# Fitting a minibinder to an OmpA family protein

Our target was an OmpA family protein from Enterobacterales, possibly just one domain of it. Its binding site combined helical surface, strands with exposed backbone, and neighbouring loops.

Target sequence: VQFKGNTKLTKDAQAVLAAAAAQLKANPTCNVKVIGYGASSKSAQQQSWERVNAVIKYLVEKQGIAESRLLFVYAQDGDANTVDLQGTTE

Starting minibinder, 90 residues: SLADELQRMANNIFSYAVSGPVEESIKEIRKIKKEMEKFLGKKASKALSKLVDAAVESLETDTDKDNKEFLKRWNEFQSELNRFLKKLAQ

Computed backbone of the complex, before any changes:
Amino acid sequence: VQFKGNTKLTKDAQAVLAAAAAQLKANPTCNVKVIGYGASSKSAQQQSWERVNAVIKYLVEKQGIAESRLLFVYAQDGDANTVDLQGTTE
Amino acid sequence: SLADELQRMANNIFSYAVSGPVEESIKEIRKIKKEMEKFLGKKASKALSKLVDAAVESLETDTDKDNKEFLKRWNEFQSELNRFLKKLAQ
């Protein structure tokens, strides 16, 4: 999903996340990696975290996904305005 | 569930590690570490300790080197935590 320089989920991002949540509910053995990107300053890390947290909170609070199914990891090469979701098994 | 609580506690450590005030964040991170250690196995607890040390250093220095080390330890800890949580579910 894409952010527009802030940490607020767009309606398009919410629709993508709702579809991902439906897939997680249909496939209870799957987890999702929530992948953040960013620079090496604390300020950039905080902004990246707030974006990741917005995604996680939406999935947990609005879609009912168990927090233990959402694995936050950090990748060095990527757009700081992007939070990627990558399905996993086991 | 315990798995959900542990993942939430881990994410709270990340939140404090990328935000200030520095002294309060370090205090909260160490408090969470003590709580998580009660439930983790030896490998996950060791990874947690390394993560906390890196988080504290990165908060105190806010250098490119220390911030990168923190993210490395975060990813390593998430890997060990995920392995532990899968064992917990068995």
């Amino acid at each position: 999903v894409q952010f527009k320089g802030n940490t607020k989920l767009t309606k398009d991002a919410q629709a993508v996340l709702a579809a991902a949540a439906a897939q997680l509910k249909a496939n209870p053995t799957c987890n999702v990696k929530v992948i953040g990107y960013g620079a090496s300053s604390k300020s950039a890390q905080q902004q990246s975290w707030e974006r990741v947290n917005a995604v996680i909170k939406y999935l947990v609070e609005k879609q009912g996904i168990a927090e233990s199914r959402l694995l936050f990891v950090y990748a060095q090469d990527g757009d700081a305005n992007t939070v990627d979701l990558q399905g996993t098994t086991e | 569930s315990l798995a959900d609580e542990l993942q939430r506690m881990a994410n709270n450590i990340f939140s404090y590690a990328v935000s200030g005030p520095v002294e309060e964040s370090i205090k909260e991170i160490r408090k969470i570490k003590k709580e998580m250690e009660k439930f983790l196995g030896k490998k996950a607890s060791k990874a947690l300790s390394k993560l906390v040390d890196a988080a504290v250093e990165s908060l105190e220095t806010d250098t490119d080197k220390d911030n990168k080390e923190f993210l490395k330890r975060w990813n390593e800890f998430q890997s060990e935590l995920n392995r532990f949580l899968k064992k917990l579910a068995q």

Every structure and binding outcome here came from computation, and none was measured.

Initially, the binder's first helix lay across target Trp49, Glu67 and Ser68, while its fourth helix followed the strand carrying target Phe72 and Tyr74. Each mutant was made from the best design so far, the incumbent, and compared with it. Target residues are always labelled as such; all others belong to the binder.

## 1. N11F/V18D

With N11F/V18D, the predicted complex stayed about as strong as before, so the starting design remained the incumbent. In helix 1, Phe11 traded asparagine's hydrogen bond to target Glu67 for broader packing against target Trp49, Ile56, Glu67 and Phe72. Asp18 bonded to the backbone of target Gln46 but lost valine's contacts with target Gln45 and Trp49. Gains and losses may have cancelled.

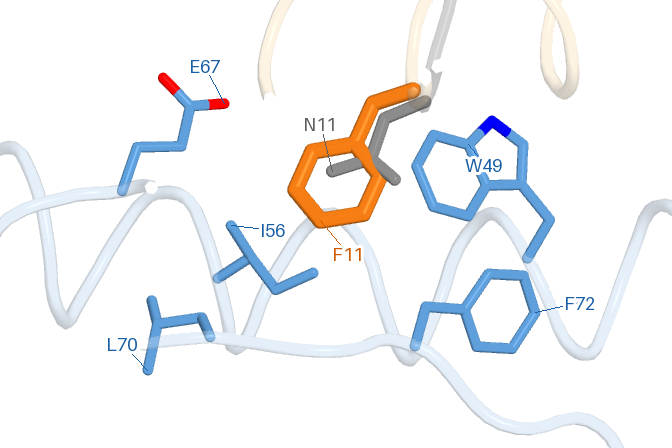
N11F beside target Trp49, Ile56, Glu67 and Phe72, with the old side chain gray, the new one orange and target residues blue. Dashes in these pictures mark polar contacts in a single prediction; only those that persist from model to model count as bonds in the text.

## 2. A17Y/D62N

With A17Y/D62N, the binder was predicted to grip about equally well, and neither mutation was kept. In helix 1, Tyr17 leaned on target Lys42, replacing alanine's backbone hydrogen bond. Loop residue 62 lost its own bond to that lysine and now only grazed it. Perhaps the aromatic packing compensated.

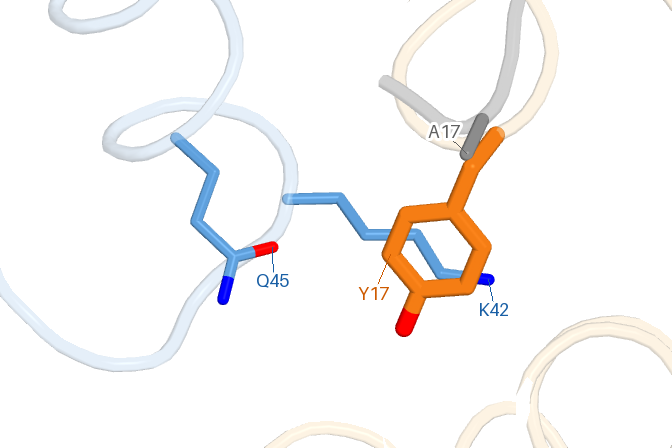
A17Y with target Lys42 and Gln45.

## 3. E35I

In the E35I mutant, the computed hold on the target was stronger, making it the incumbent. Neither side chain at this helix 2 position made steady target contact. Elsewhere, Ser19, Phe70 and Leu71 gained packing, while Asn11 and Ser15 lost hydrogen bonds. The effect was presumably indirect; the contacts did not settle its cause.

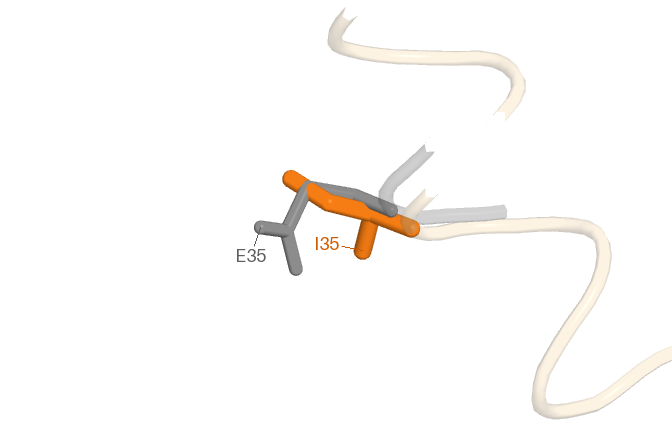
E35I, with no target residue near enough to draw.

## 4. F14L

Owing to F14L, the modelled complex weakened, and Phe14 stayed. Leucine at this helix 1 position still touched target Trp49 and Phe72, and even added target Tyr74. A flat ring may suit these aromatic neighbours better than a branched chain, although Gln78 also lost its bond to the target backbone.

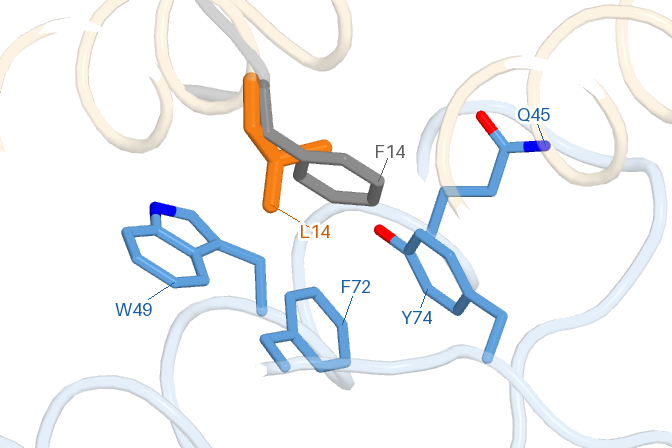
F14L among target Trp49, Phe72 and Tyr74.

## 5. D64Y

With D64Y, the binder's predicted grip was worse, and the mutation was dropped. Asp64, in helix 4, had hydrogen-bonded to target Ser40. Tyrosine merely rested against that serine, and Lys68 lost contact with it. A compact carboxylate probably partnered this small polar residue better than a bulky ring.

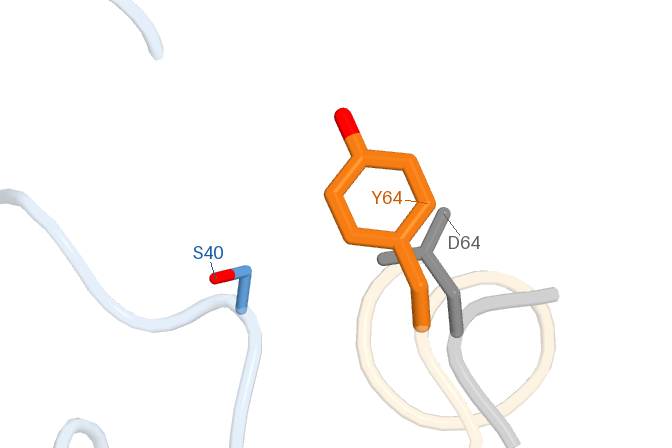
D64Y beside target Ser40.

## 6. D62E/N67Q

In the D62E/N67Q mutant, the computed hold was weaker, so the incumbent stood. Each side chain grew by one carbon. Glu62 reached a salt bridge with target Lys42, but Gln67, in helix 4, shifted to target Ser41, abandoning asparagine's bond to the backbone of target Ser40. Ala17 and Ser58 also lost their bonds to target Lys42. Extra length seemingly disturbed a closely fitted polar network.

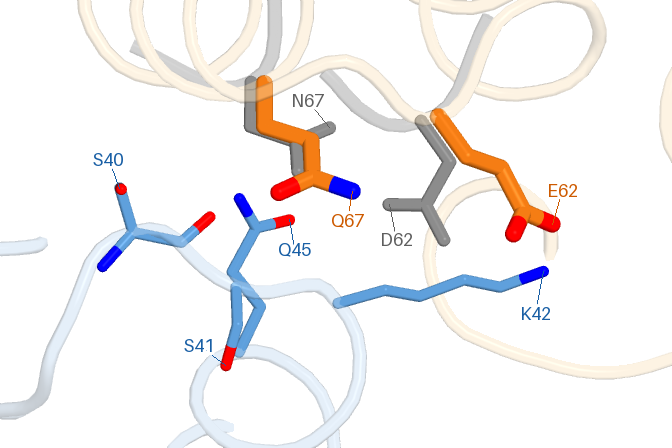
D62E/N67Q around target Ser40, Ser41 and Lys42.

## 7. F70S/L71R

Owing to F70S/L71R, the predicted complex weakened sharply, and both mutations were discarded. In helix 4, Phe70 had rested on target Gln45, and Leu71 on target Ser40, Gln45 and Tyr74. The mutant could not be placed reliably, leaving its contacts unknown. Exchanging two hydrophobic side chains for polar ones plausibly undermined the interface or the fold.

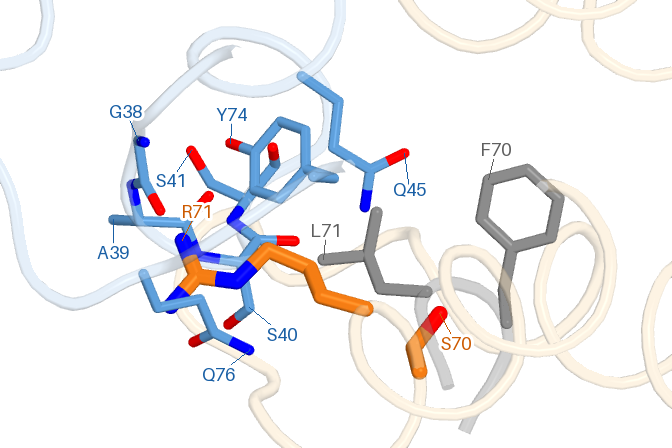
F70S/L71R superimposed on the incumbent's pose, near target Ser40, Gln45 and Tyr74.

## 8. D64S

With D64S, the binder was expected to grip less well, so Asp64 remained. Serine made a backbone-to-backbone bond with target Lys42, but both it and Asn67 lacked the earlier bonds to target Ser40. Since small and large replacements had both fallen short, aspartate's bonding or charge probably mattered more than size.

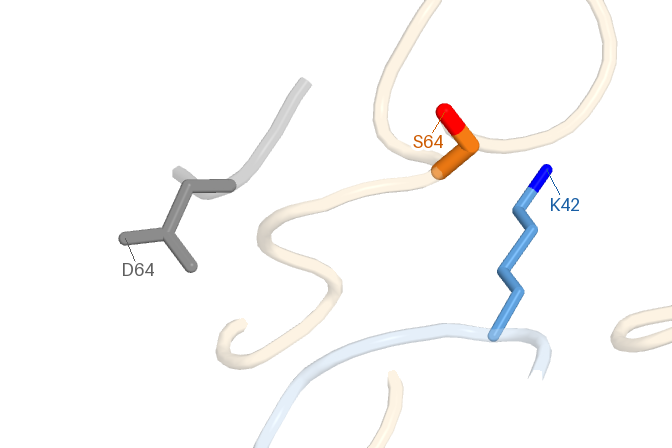
D64S near target Lys42, with the old binder overlaid on the new pose.

## 9. A3G/K68F

In the A3G/K68F mutant, the modelled hold was essentially unchanged, and the pair was not adopted. Position 3, early in helix 1, only brushed target Ser68 either way. In helix 4, lysine's packing on target Ser40 gave way to glancing contacts with target Ser40 and Gln76. Both positions appeared peripheral.

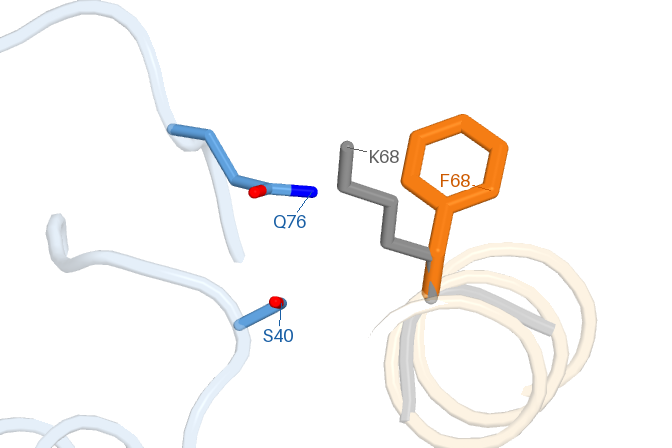
K68F with target Ser40 and Gln76.

## 10. V18Y/L85S

Owing to V18Y/L85S, the computed complex became much weaker, and the incumbent stayed. Tyr18 bonded to target Gln45 and touched target Lys42, but lost valine's contact with target Gln46, while Ala17 lost its bond to that lysine. In helix 4, Ser85 gave up a marginal contact with target Ser68. Crowding by tyrosine or poorer helix stability with serine could have been responsible.

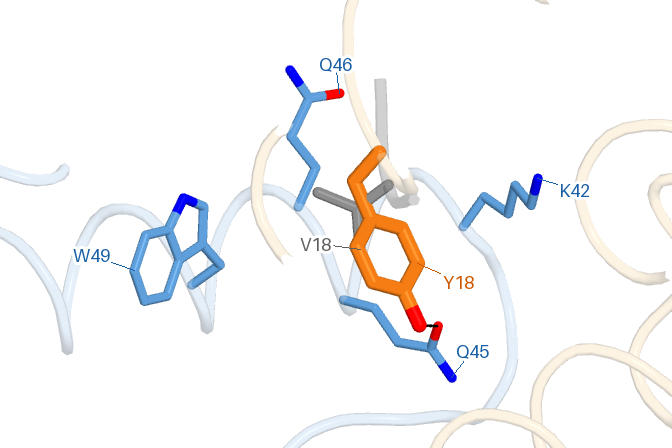
V18Y among target Lys42, Gln45, Gln46 and Trp49.

## 11. Q78F

With Q78F, the predicted grip was far worse, and the mutation was rejected. Gln78, in helix 4, had hydrogen-bonded to the backbone of target Phe72. Phenylalanine instead lay against target Leu71 and Phe72. Why wasn't that enough? A strand's exposed backbone needs polar partners, and the ring probably covered it without satisfying it.

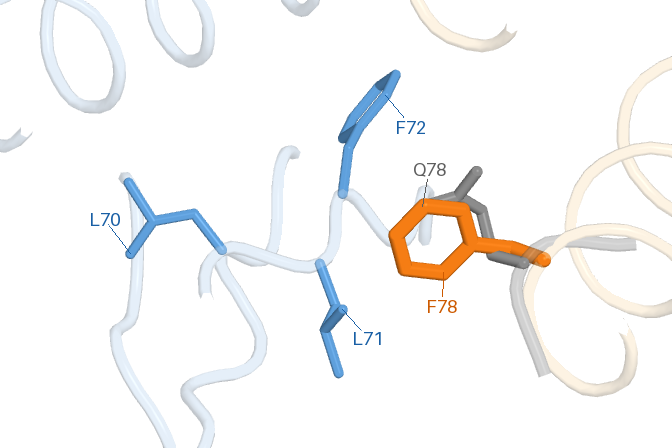
Q78F alongside target Leu70, Leu71 and Phe72.

## 12. A3P/K86R

In the A3P/K86R mutant, the computed hold was stronger, and both mutations joined E35I. In helix 4, Lys86 had bonded to the backbone of target Thr89 and Glu90; arginine's broader head bridged the backbones of target Thr29 and Thr89. Arg8 also regained a salt bridge with target Glu67. Pro3, like alanine, scarcely met target Ser68, but proline can suit a helix's first turn, so either mutation may have helped.

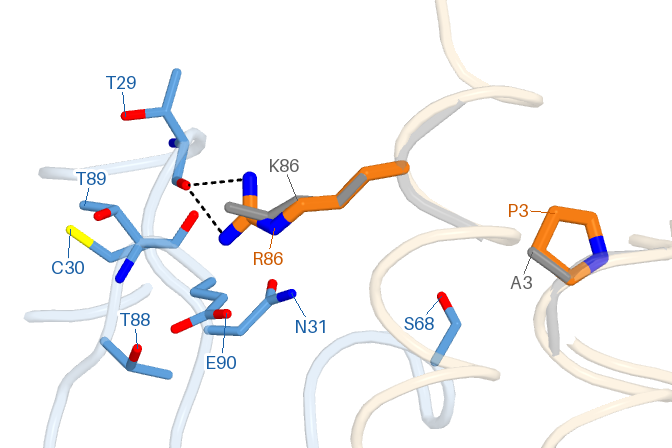
A3P/K86R with target Thr29, Ser68, Thr89 and Glu90.

## 13. N67S/R86F

Owing to N67S/R86F, the modelled complex weakened greatly, and neither mutation survived. Ser67 bonded through its backbone to target Gln45 but lost asparagine's contacts with target Ser40 and Lys42. Phe86, whose ring cannot replace arginine's hydrogen bonds, made no lasting target contact. Two polar anchors had apparently gone at once.

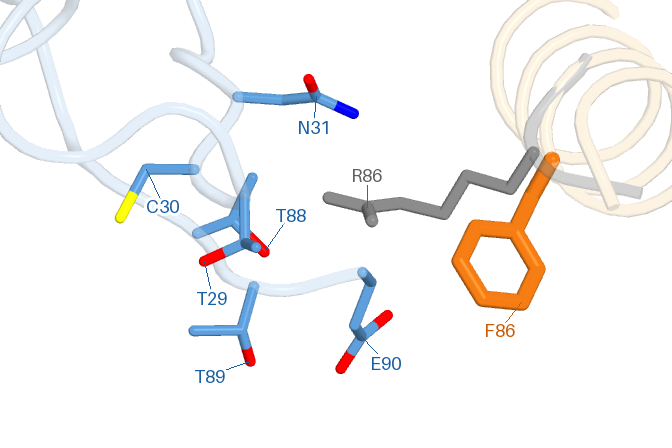
R86F with target Thr29, Thr89 and Glu90.

## 14. S19A

With S19A, the binder was predicted to grip much as before, and Ser19 was retained. Both side chains at this loop position touched target Gln46, suggesting that the hydroxyl added little.

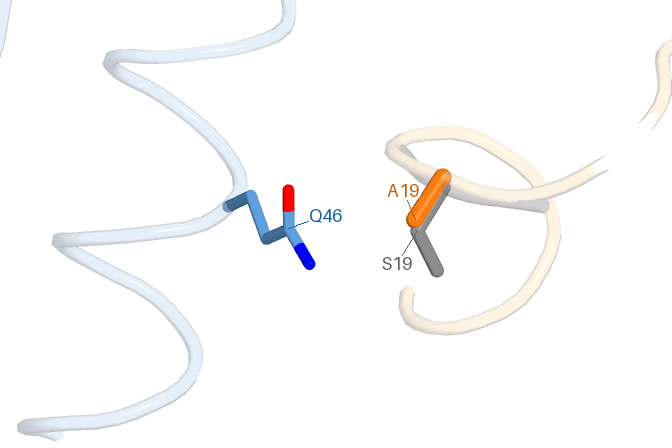
S19A beside target Gln46.

## 15. N11L/S15D

In the N11L/S15D mutant, the predicted hold was stronger, and it became the incumbent. Asn11 had touched only target Trp49; leucine also reached target Ile56, Glu67 and Phe72. One helical turn along, Asp15 kept serine's packing on that tryptophan and added a hydrogen bond, plausibly to its ring NH. Gln7 and Asn82 made new bonds to target backbone, though Asn82 lost another. Phe11 had earlier reached the same patch without net benefit alongside V18D, so leucine alone could not be credited.

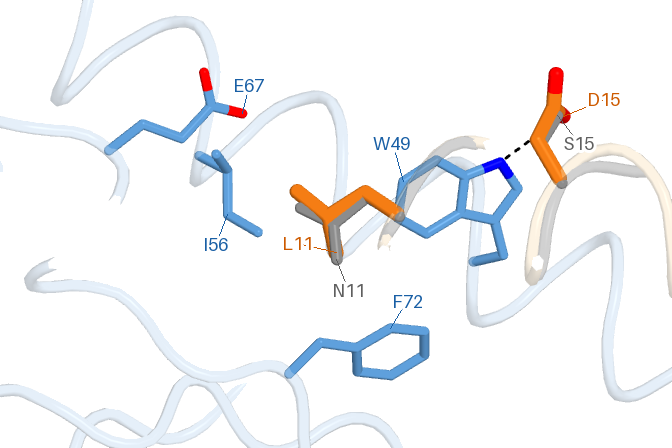
N11L/S15D against target Trp49, Ile56, Glu67 and Phe72.

## 16. L59Y

Owing to L59Y, the computed complex weakened, and Leu59 stayed. Both residues at this helix 3 position only skimmed target Lys42. Elsewhere, Lys68 met target Gln76, and Asn82 lost its bond to the backbone of target Ser68. The local contacts offered no clear explanation.

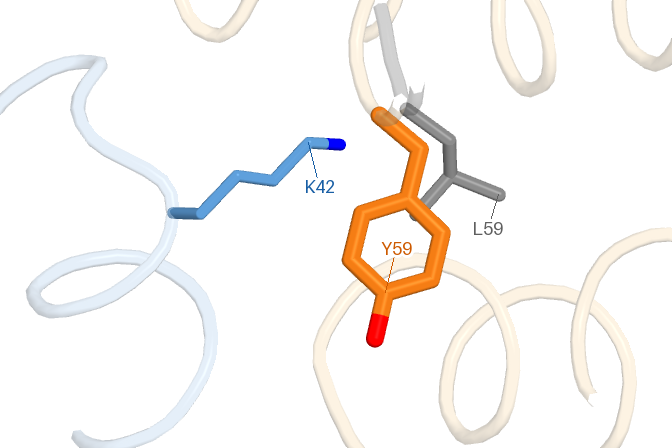
L59Y near target Lys42.

## What this target wants from a binder

The best design carried A3P/N11L/S15D/E35I/K86R. It was predicted to bind far better than the starting design, with a confidently modelled interface.

Final sequence: SLPDELQRMALNIFDYAVSGPVEESIKEIRKIKKIMEKFLGKKASKALSKLVDAAVESLETDTDKDNKEFLKRWNEFQSELNRFLRKLAQ

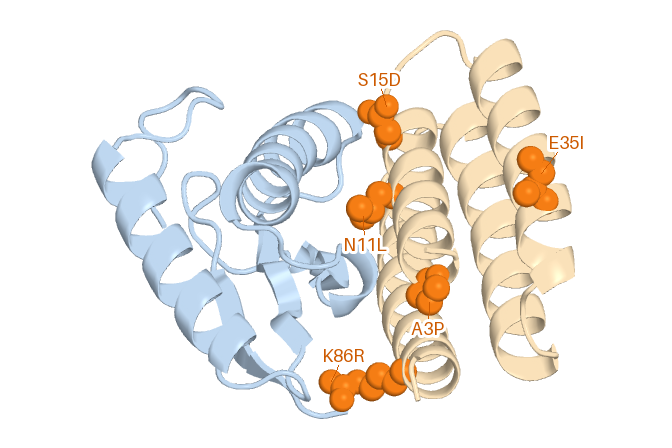
The final complex, with the target pale blue, the binder pale orange and side chains that differ from the start as orange spheres.

On helix 1, the predictions favored hydrophobic Leu11 and aromatic Phe14 over target Trp49 and Phe72, with a hydrogen-bond acceptor at 15 and compact Val18 nearby. Asp4, Gln7 and Arg8, never varied, supplied polar contacts around target Glu67 and Ser68.

On helix 4, they favored short polar Asp64 and Asn67 at target Ser40, hydrophobic Phe70 and Leu71 against target Gln45, and hydrogen-bond donors at 78 and 86 for exposed target backbone, which Trp74, Asn75 and Asn82 also engaged. Away from the interface, they preferred isoleucine to glutamate at 35.

They disfavored swapping the polar anchors at 64, 78 and 86 for aromatic rings, resizing Asn67, and making positions 70 and 71 polar, although several of these warnings came from paired mutations. Overall, the predictions rewarded hydrophobic cover on the target's aromatic patch and well-placed hydrogen bonds along its backbone.